# Shaping a minibinder against a bacterial iron-sulfur cluster carrier protein

Our target is a bacterial iron-sulfur cluster carrier protein. The site spans several helices and adjoining loops, where acidic side chains lie among hydrophobic patches.

Here is the target sequence: MESHELEKTHADSGGSAGDPSAAAGDGPPTVEEVREALTNVIDPELGLDFVELGLIYDIQVEDGDVYVTYTLTSPGCPIGPHIADQIEEFVSELPGVQRVYPKLTFDPPWTPDMMSEDAKFALGY

And here is the starting binder, 87 residues long: DRGTRRFTKFIRRIIAQIRHLRAKLRRKEAAGASREAVESLREFIRMTERRLRIFLLRFQMYLFAKRHGISHREGMQRYTREHLLNQ

Co-folded model of the target and the binder:
Amino acid sequence: MESHELEKTHADSGGSAGDPSAAAGDGPPTVEEVREALTNVIDPELGLDFVELGLIYDIQVEDGDVYVTYTLTSPGCPIGPHIADQIEEFVSELPGVQRVYPKLTFDPPWTPDMMSEDAKFALGY
Amino acid sequence: DRGTRRFTKFIRRIIAQIRHLRAKLRRKEAAGASREAVESLREFIRMTERRLRIFLLRFQMYLFAKRHGISHREGMQRYTREHLLNQ
């Protein structure tokens, strides 16, 4: 009697119904998916996201490892640790990401010309 | 119009981030994070909240300029004179 009901004990595990590991098995995120995740990172000095401000200099995806090269509007600003934490937080939420490597650089120095047109409009440039 | 959509997009993003950061602060406090870590995050939140107020004001100035058919720059100057400095 019990052996008749033991069939398909893993029927749900054999399904394609949103198994969390399936996304990891589908490969790494795209650069554009990483860039979209980074729109959640807000610069508290200007109030706009790092993508619109032109503060993301480079995104490289190598398997599950994501390398984000970014800058800040000012080298002396104490917000750096919070920004690095947020980059890791939001990019790590993407399927297929194992580790995130934020790399802060000030070369080249950021200038307002690096902002998107929407950011320039909102800030009055 | 397009200017309204741009301002509201950024304002919504700032509000969402403030909400996110406040939840993060509550978690750090509950976990017994160091006083320095808690204070650092509080200051980050205050900076973000100040920026939200500035964007809301800029949006009001933008709407004022549009309503009066003047440039955004001229609207800012006139709005400031009429609503912020006339005490």

The binder's first helix runs from the target's Asp118 and Phe121, past the loop around Leu48, to Glu89 and Phe90. Its second helix runs back from the target's His82 toward Leu123. We compare each variant with the best design so far, which we call the reference. All structures and binding effects here are computed rather than measured.

## 1. S40Q

Adding S40Q to the binder should make binding weaker. Ser40, in the second helix, hydrogen-bonds to the target's His82, whereas glutamine finds no steady partner. The binder's Leu41, Phe44 and Met47 also lose packing against the target's His82, Ile83 and Ile79, respectively. Perhaps the small serine lets this whole stretch sit close. We keep it.

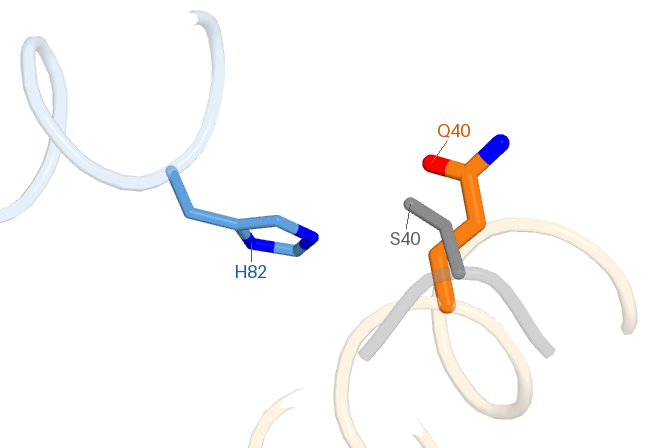
S40Q beside the target's His82, with the old side chain in gray, the new one in orange and the target in blue. Here and below, any dashes link polar atoms that lie close in one sampled model; a bond that most other predictions lack is treated as absent in the text.

## 2. H72F

With H72F, the binder is expected to bind more tightly. His72, in the third helix, has no lasting contact with the target, while phenylalanine just grazes the target's Phe121. Elsewhere, the binder's Arg13 gains packing against the target's Thr39. A more hydrophobic ring may suit Phe121, though so light a touch is an incomplete explanation. This variant becomes the reference.

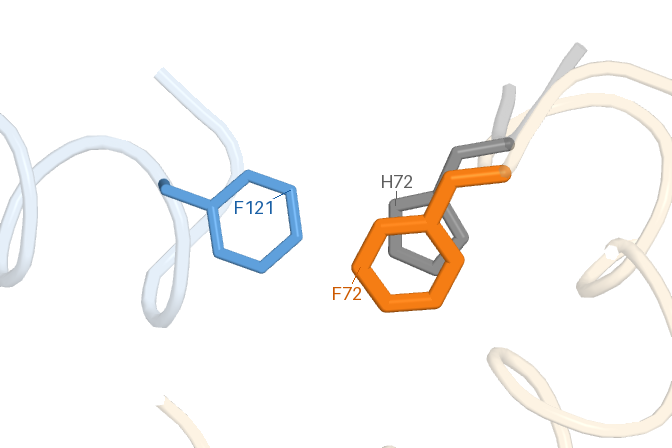
H72F and the target's Phe121.

## 3. F10W

The F10W variant shows reduced binding in the prediction. Phe10, in the first helix, nestles among the target's Leu48, Glu52, Asp118, Ala119 and Ala122. Tryptophan gives up Ala119, reaches Phe121 and hydrogen-bonds to Glu52.

Now consider its neighbors on the binder: Lys9 and Arg13 lose salt bridges to the target's Asp118 and Glu52, respectively, and Phe7 leaves the target's Ala122. The larger ring probably disturbs more than it adds, and we keep phenylalanine.

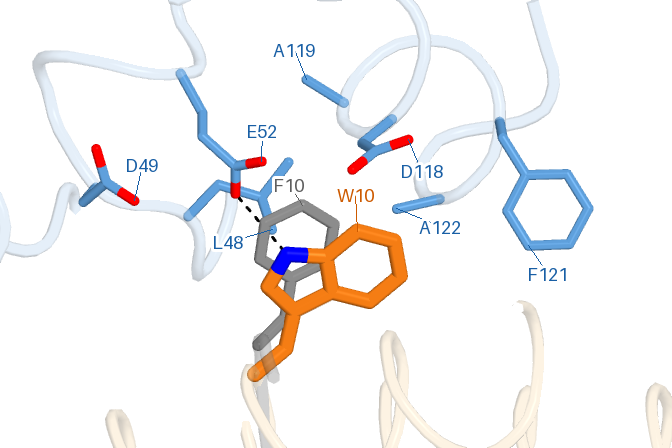
F10W among the target's Leu48, Glu52, Asp118, Phe121 and Ala122.

## 4. R6Y

When R6Y is applied, binding should weaken sharply. Arg6, early in the first helix, lies against the target's Asp118 and Phe121 and forms a salt bridge with the aspartate. Tyrosine still touches Asp118 and hydrogen-bonds to it, but the charge pairing and the Phe121 contact are gone. A neutral hydrogen bond seems a poor exchange, so Arg6 stays.

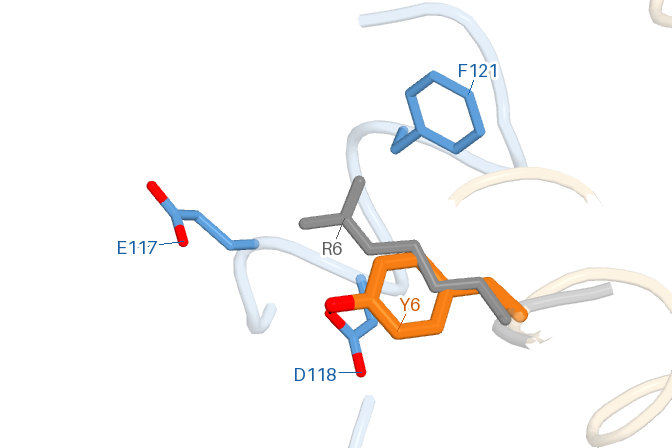
R6Y near the target's Glu117, Asp118 and Phe121.

## 5. H20L

The H20L variant should bind the target far less tightly than the reference. Farther along the first helix, His20 hydrogen-bonds to the target's Glu89 and rests against Phe90. Leucine holds on to neither. Histidine likely fits because its polar ring can serve an acid and an aromatic neighbor at once. The reference is unchanged.

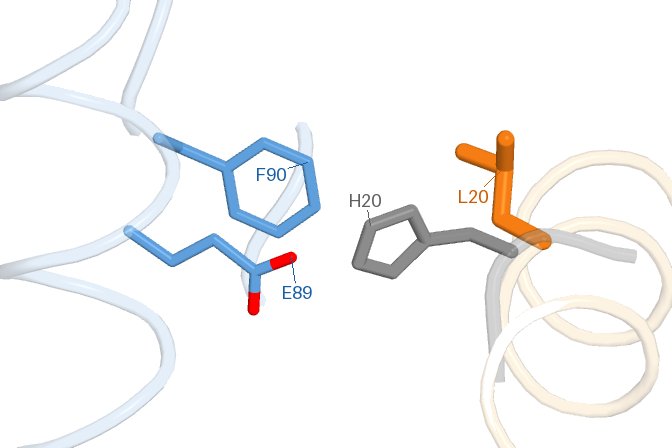
H20L facing the target's Glu89 and Phe90.

## 6. R58L

A quick look at R58L: it seems to hurt predicted binding badly. In the reference, Arg58 reaches from the second helix to hydrogen-bond with the backbone of the target's Ala122. Leucine only brushes that residue, and the binder's Phe55 loses its packing there too. The position appears to need a long hydrogen-bond donor, and we retain arginine.

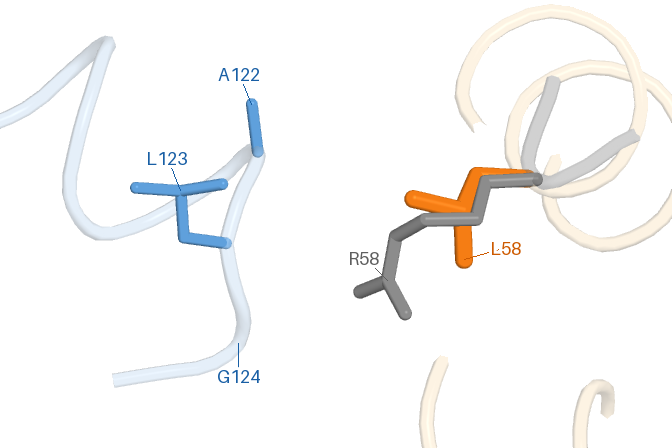
R58L beside the target's Ala122, Leu123 and Gly124.

## 7. Q17A

Adding Q17A to the binder should make binding tighter. Gln17, midway along the first helix, hydrogen-bonds to the target's Gln86 and Asn40 backbone and leans on Ile42. Alanine keeps only the Ile42 contact, and the binder's Met47 loses touch with the target's Ile79.

The contacts alone do not explain the gain. Possibly glutamine is cramped here, or its hydrogen bonds fail to repay the cost of shedding water. We carry Q17A forward alongside H72F.

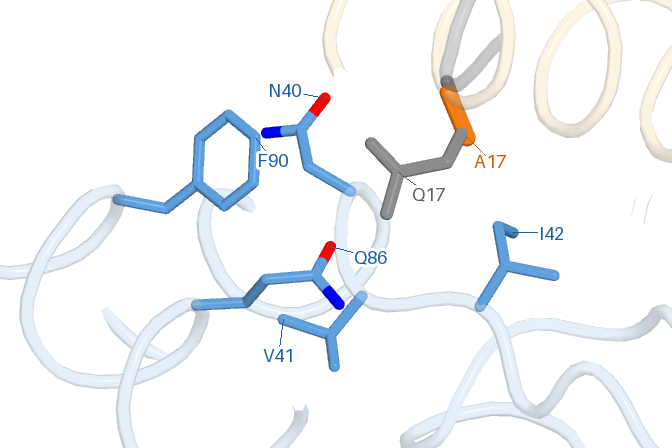
Q17A among the target's Asn40, Ile42, Gln86 and Phe90.

## 8. A17L

With A17L, the binder is expected to bind less tightly. Leucine preserves alanine's contact with the target's Ile42 and adds Phe90. The binder's Ile14 and Met47 also pick up the target's Ile42 and Ile79, respectively. So more contact need not mean a better design. Alanine outranks both glutamine and leucine, which suggests that space is limited, and we keep Ala17.

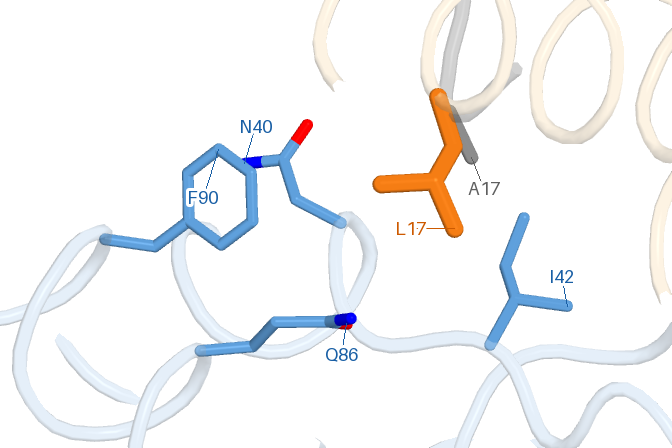
A17L with the target's Asn40, Ile42, Gln86 and Phe90.

## 9. L41K

The L41K variant shows reduced binding as modelled. Leu41, in the second helix, sits against the target's His82, and lysine trades that for a salt bridge with the target's Glu89. But that acid already has partners. Despite some new packing nearby, the binder's His20 loses its hydrogen bond to it, and Lys24 loses salt bridges to both it and the target's Asp85. The new lysine seems to compete with its own neighbors, so leucine stays.

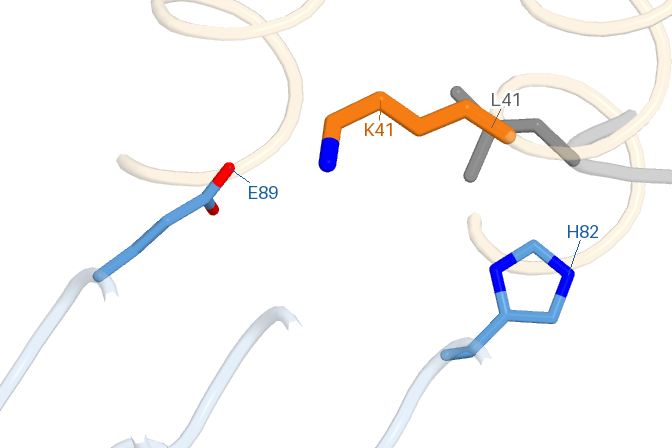
L41K near the target's His82 and Glu89.

## 10. F10K

When we apply F10K, the hold on the target should weaken greatly. Like phenylalanine, lysine lies against the target's Leu48, Asp118 and Ala122, and it adds a salt bridge to Glu52. However, the binder's Lys9 and Arg13 lose their bridges to Glu52, and Lys9 also loses Asp118. Together with the tryptophan result, this suggests that phenylalanine fills the spot while leaving the surrounding charge pairs intact. We keep Phe10.

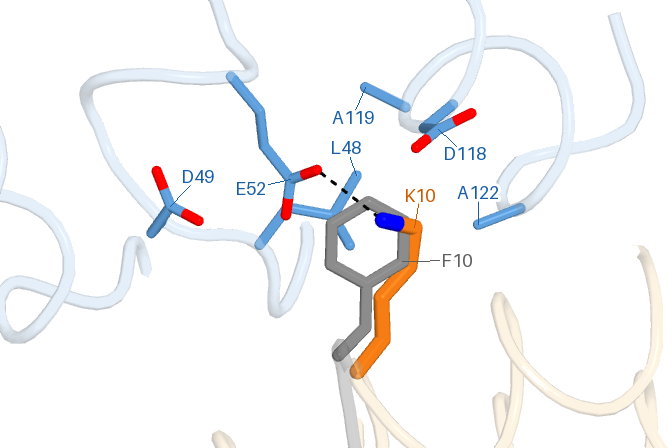
F10K among the target's Leu48, Glu52, Asp118 and Ala122.

## 11. R13Y

The R13Y variant should bind much less tightly than the reference. From the first helix, Arg13 forms salt bridges with the target's Asp49 and Glu52 and touches Thr39. Tyrosine merely rests against Asp49, and the binder's Lys24 loses its bridge to the target's Asp85. Removing a positive charge from this acidic patch is the likely cost, and we set the variant aside.

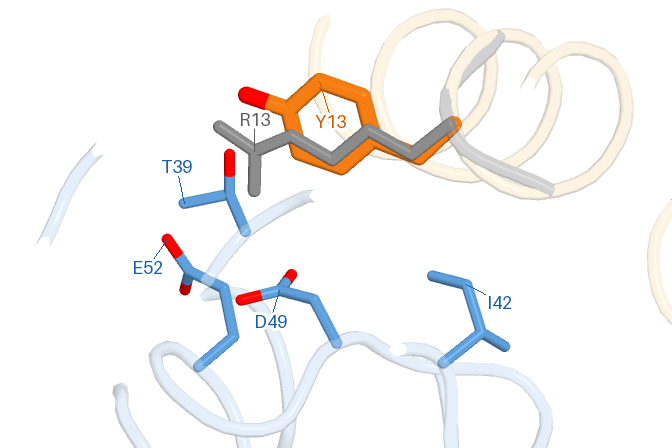
R13Y facing the target's Thr39, Ile42, Asp49 and Glu52.

## 12. R13L

Briefly, R13L: it seems to hurt predicted binding. Leucine makes none of arginine's salt bridges and only skims the target's Thr39, Ile42 and Asp49. The penalty is smaller than with tyrosine, for reasons the contacts leave unclear. Both substitutions point toward a need for positive charge, so Arg13 remains.

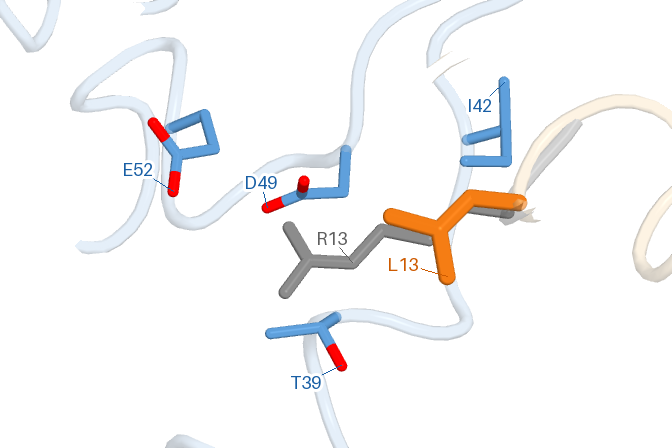
R13L beside the target's Thr39, Ile42, Asp49 and Glu52.

## 13. I14S

Adding I14S to the binder should make little difference to binding. Ile14, in the first helix, lies over Gly47 in the target's loop, while serine makes only glancing contact with the target's Ile42. The other contacts hold steady, so isoleucine's packing apparently contributes little. With no clear gain, the reference keeps Ile14.

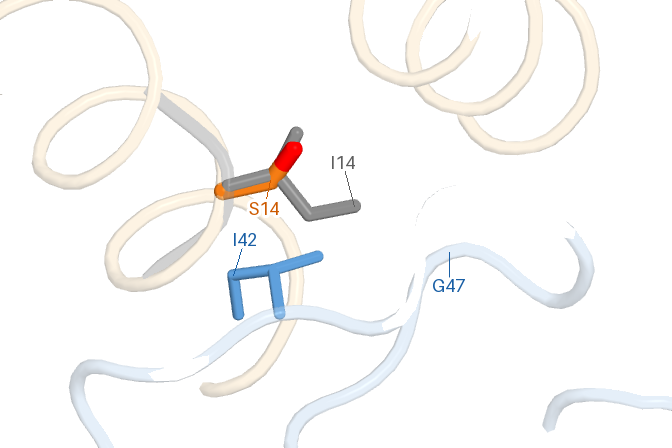
I14S near the target's Ile42 and Gly47.

## 14. F55L

With F55L, we expect the binder to bind more tightly. Phe55, in the second helix, spreads across the target's Gly47, Leu48, Ala122 and Leu123. Leucine retains only Leu48, while the binder's Ile14 gains packing against the target's Ile42. The smaller hydrophobic side chain may let the helices settle more comfortably, although the contacts do not establish that. F55L joins the reference.

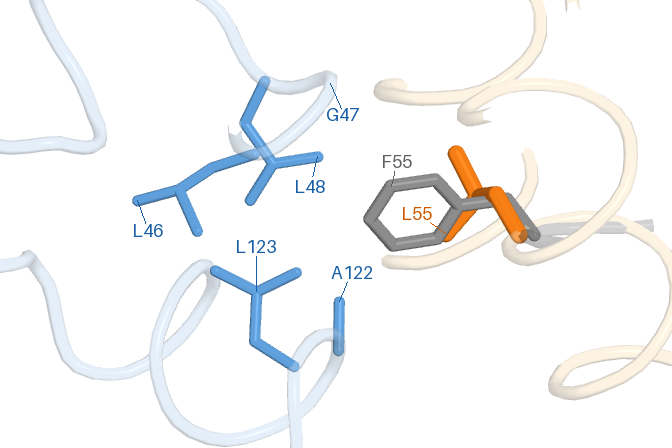
F55L among the target's Gly47, Leu48, Ala122 and Leu123.

## 15. R51Y

The R51Y variant shows a drop in computed binding. Arg51, in the second helix, lies along the target's loop at Glu45, Leu46 and Gly47. Tyrosine touches the same residues, so the contacts offer no explanation. Arginine's flexibility, or its charge near Glu45, may be what matters. We keep Arg51.

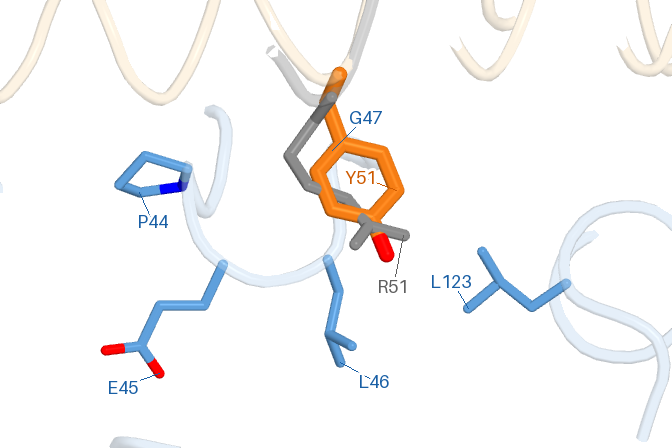
R51Y along the target's Pro44, Glu45, Leu46 and Gly47.

## 16. F72L

When F72L is applied, binding should persist about unchanged. In the current reference, the binder's Phe72 packs against the target's Phe121, which leucine only just reaches. Since phenylalanine outranks histidine and roughly ties with leucine, hydrophobic character may count for more here than an aromatic ring. Phe72 stays.

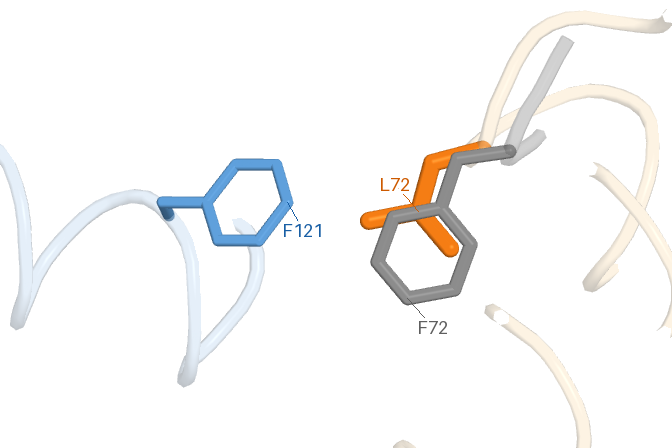
F72L and the target's Phe121.

## What this target wants from a binder

The best design of the series carries H72F, Q17A and F55L. It ranks far above the start, and its interface is predicted with confidence.

Here is its sequence: DRGTRRFTKFIRRIIAAIRHLRAKLRRKEAAGASREAVESLREFIRMTERRLRILLLRFQMYLFAKRHGISFREGMQRYTREHLLNQ

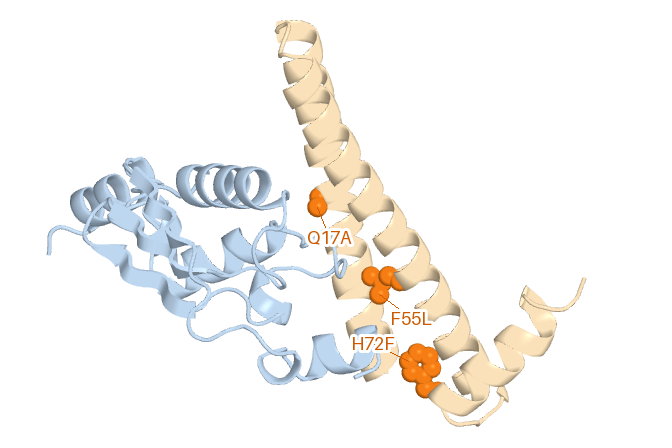
The final complex, with the target in pale blue, the binder in pale orange and side chains that differ from the start as orange spheres.

So what do the predictions favor? First, they favor a phenylalanine at binder position 10, flanked by positive charge: Arg6 for the target's Asp118, and Arg13 for its Asp49 and Glu52. They also strongly favor the binder's His20, a polar ring facing the target's Glu89 and Phe90, and its Arg58, a long donor reaching the target's backbone.

Elsewhere on the binder, they prefer small, polar Ser40 and hydrophobic Leu41 at the target's His82, and arginine at position 51 along the target's loop. Less bulk does better at binder positions 17 and 55, with alanine and leucine respectively. Position 72 suits a hydrophobic side chain, and position 14 tolerates isoleucine or serine.

Finally, the predictions argue against removing the arginines that face acids, enlarging the ring at position 10, or adding lysines where the target's acids already have partners. They also caution against choosing a side chain simply because it touches more of the target.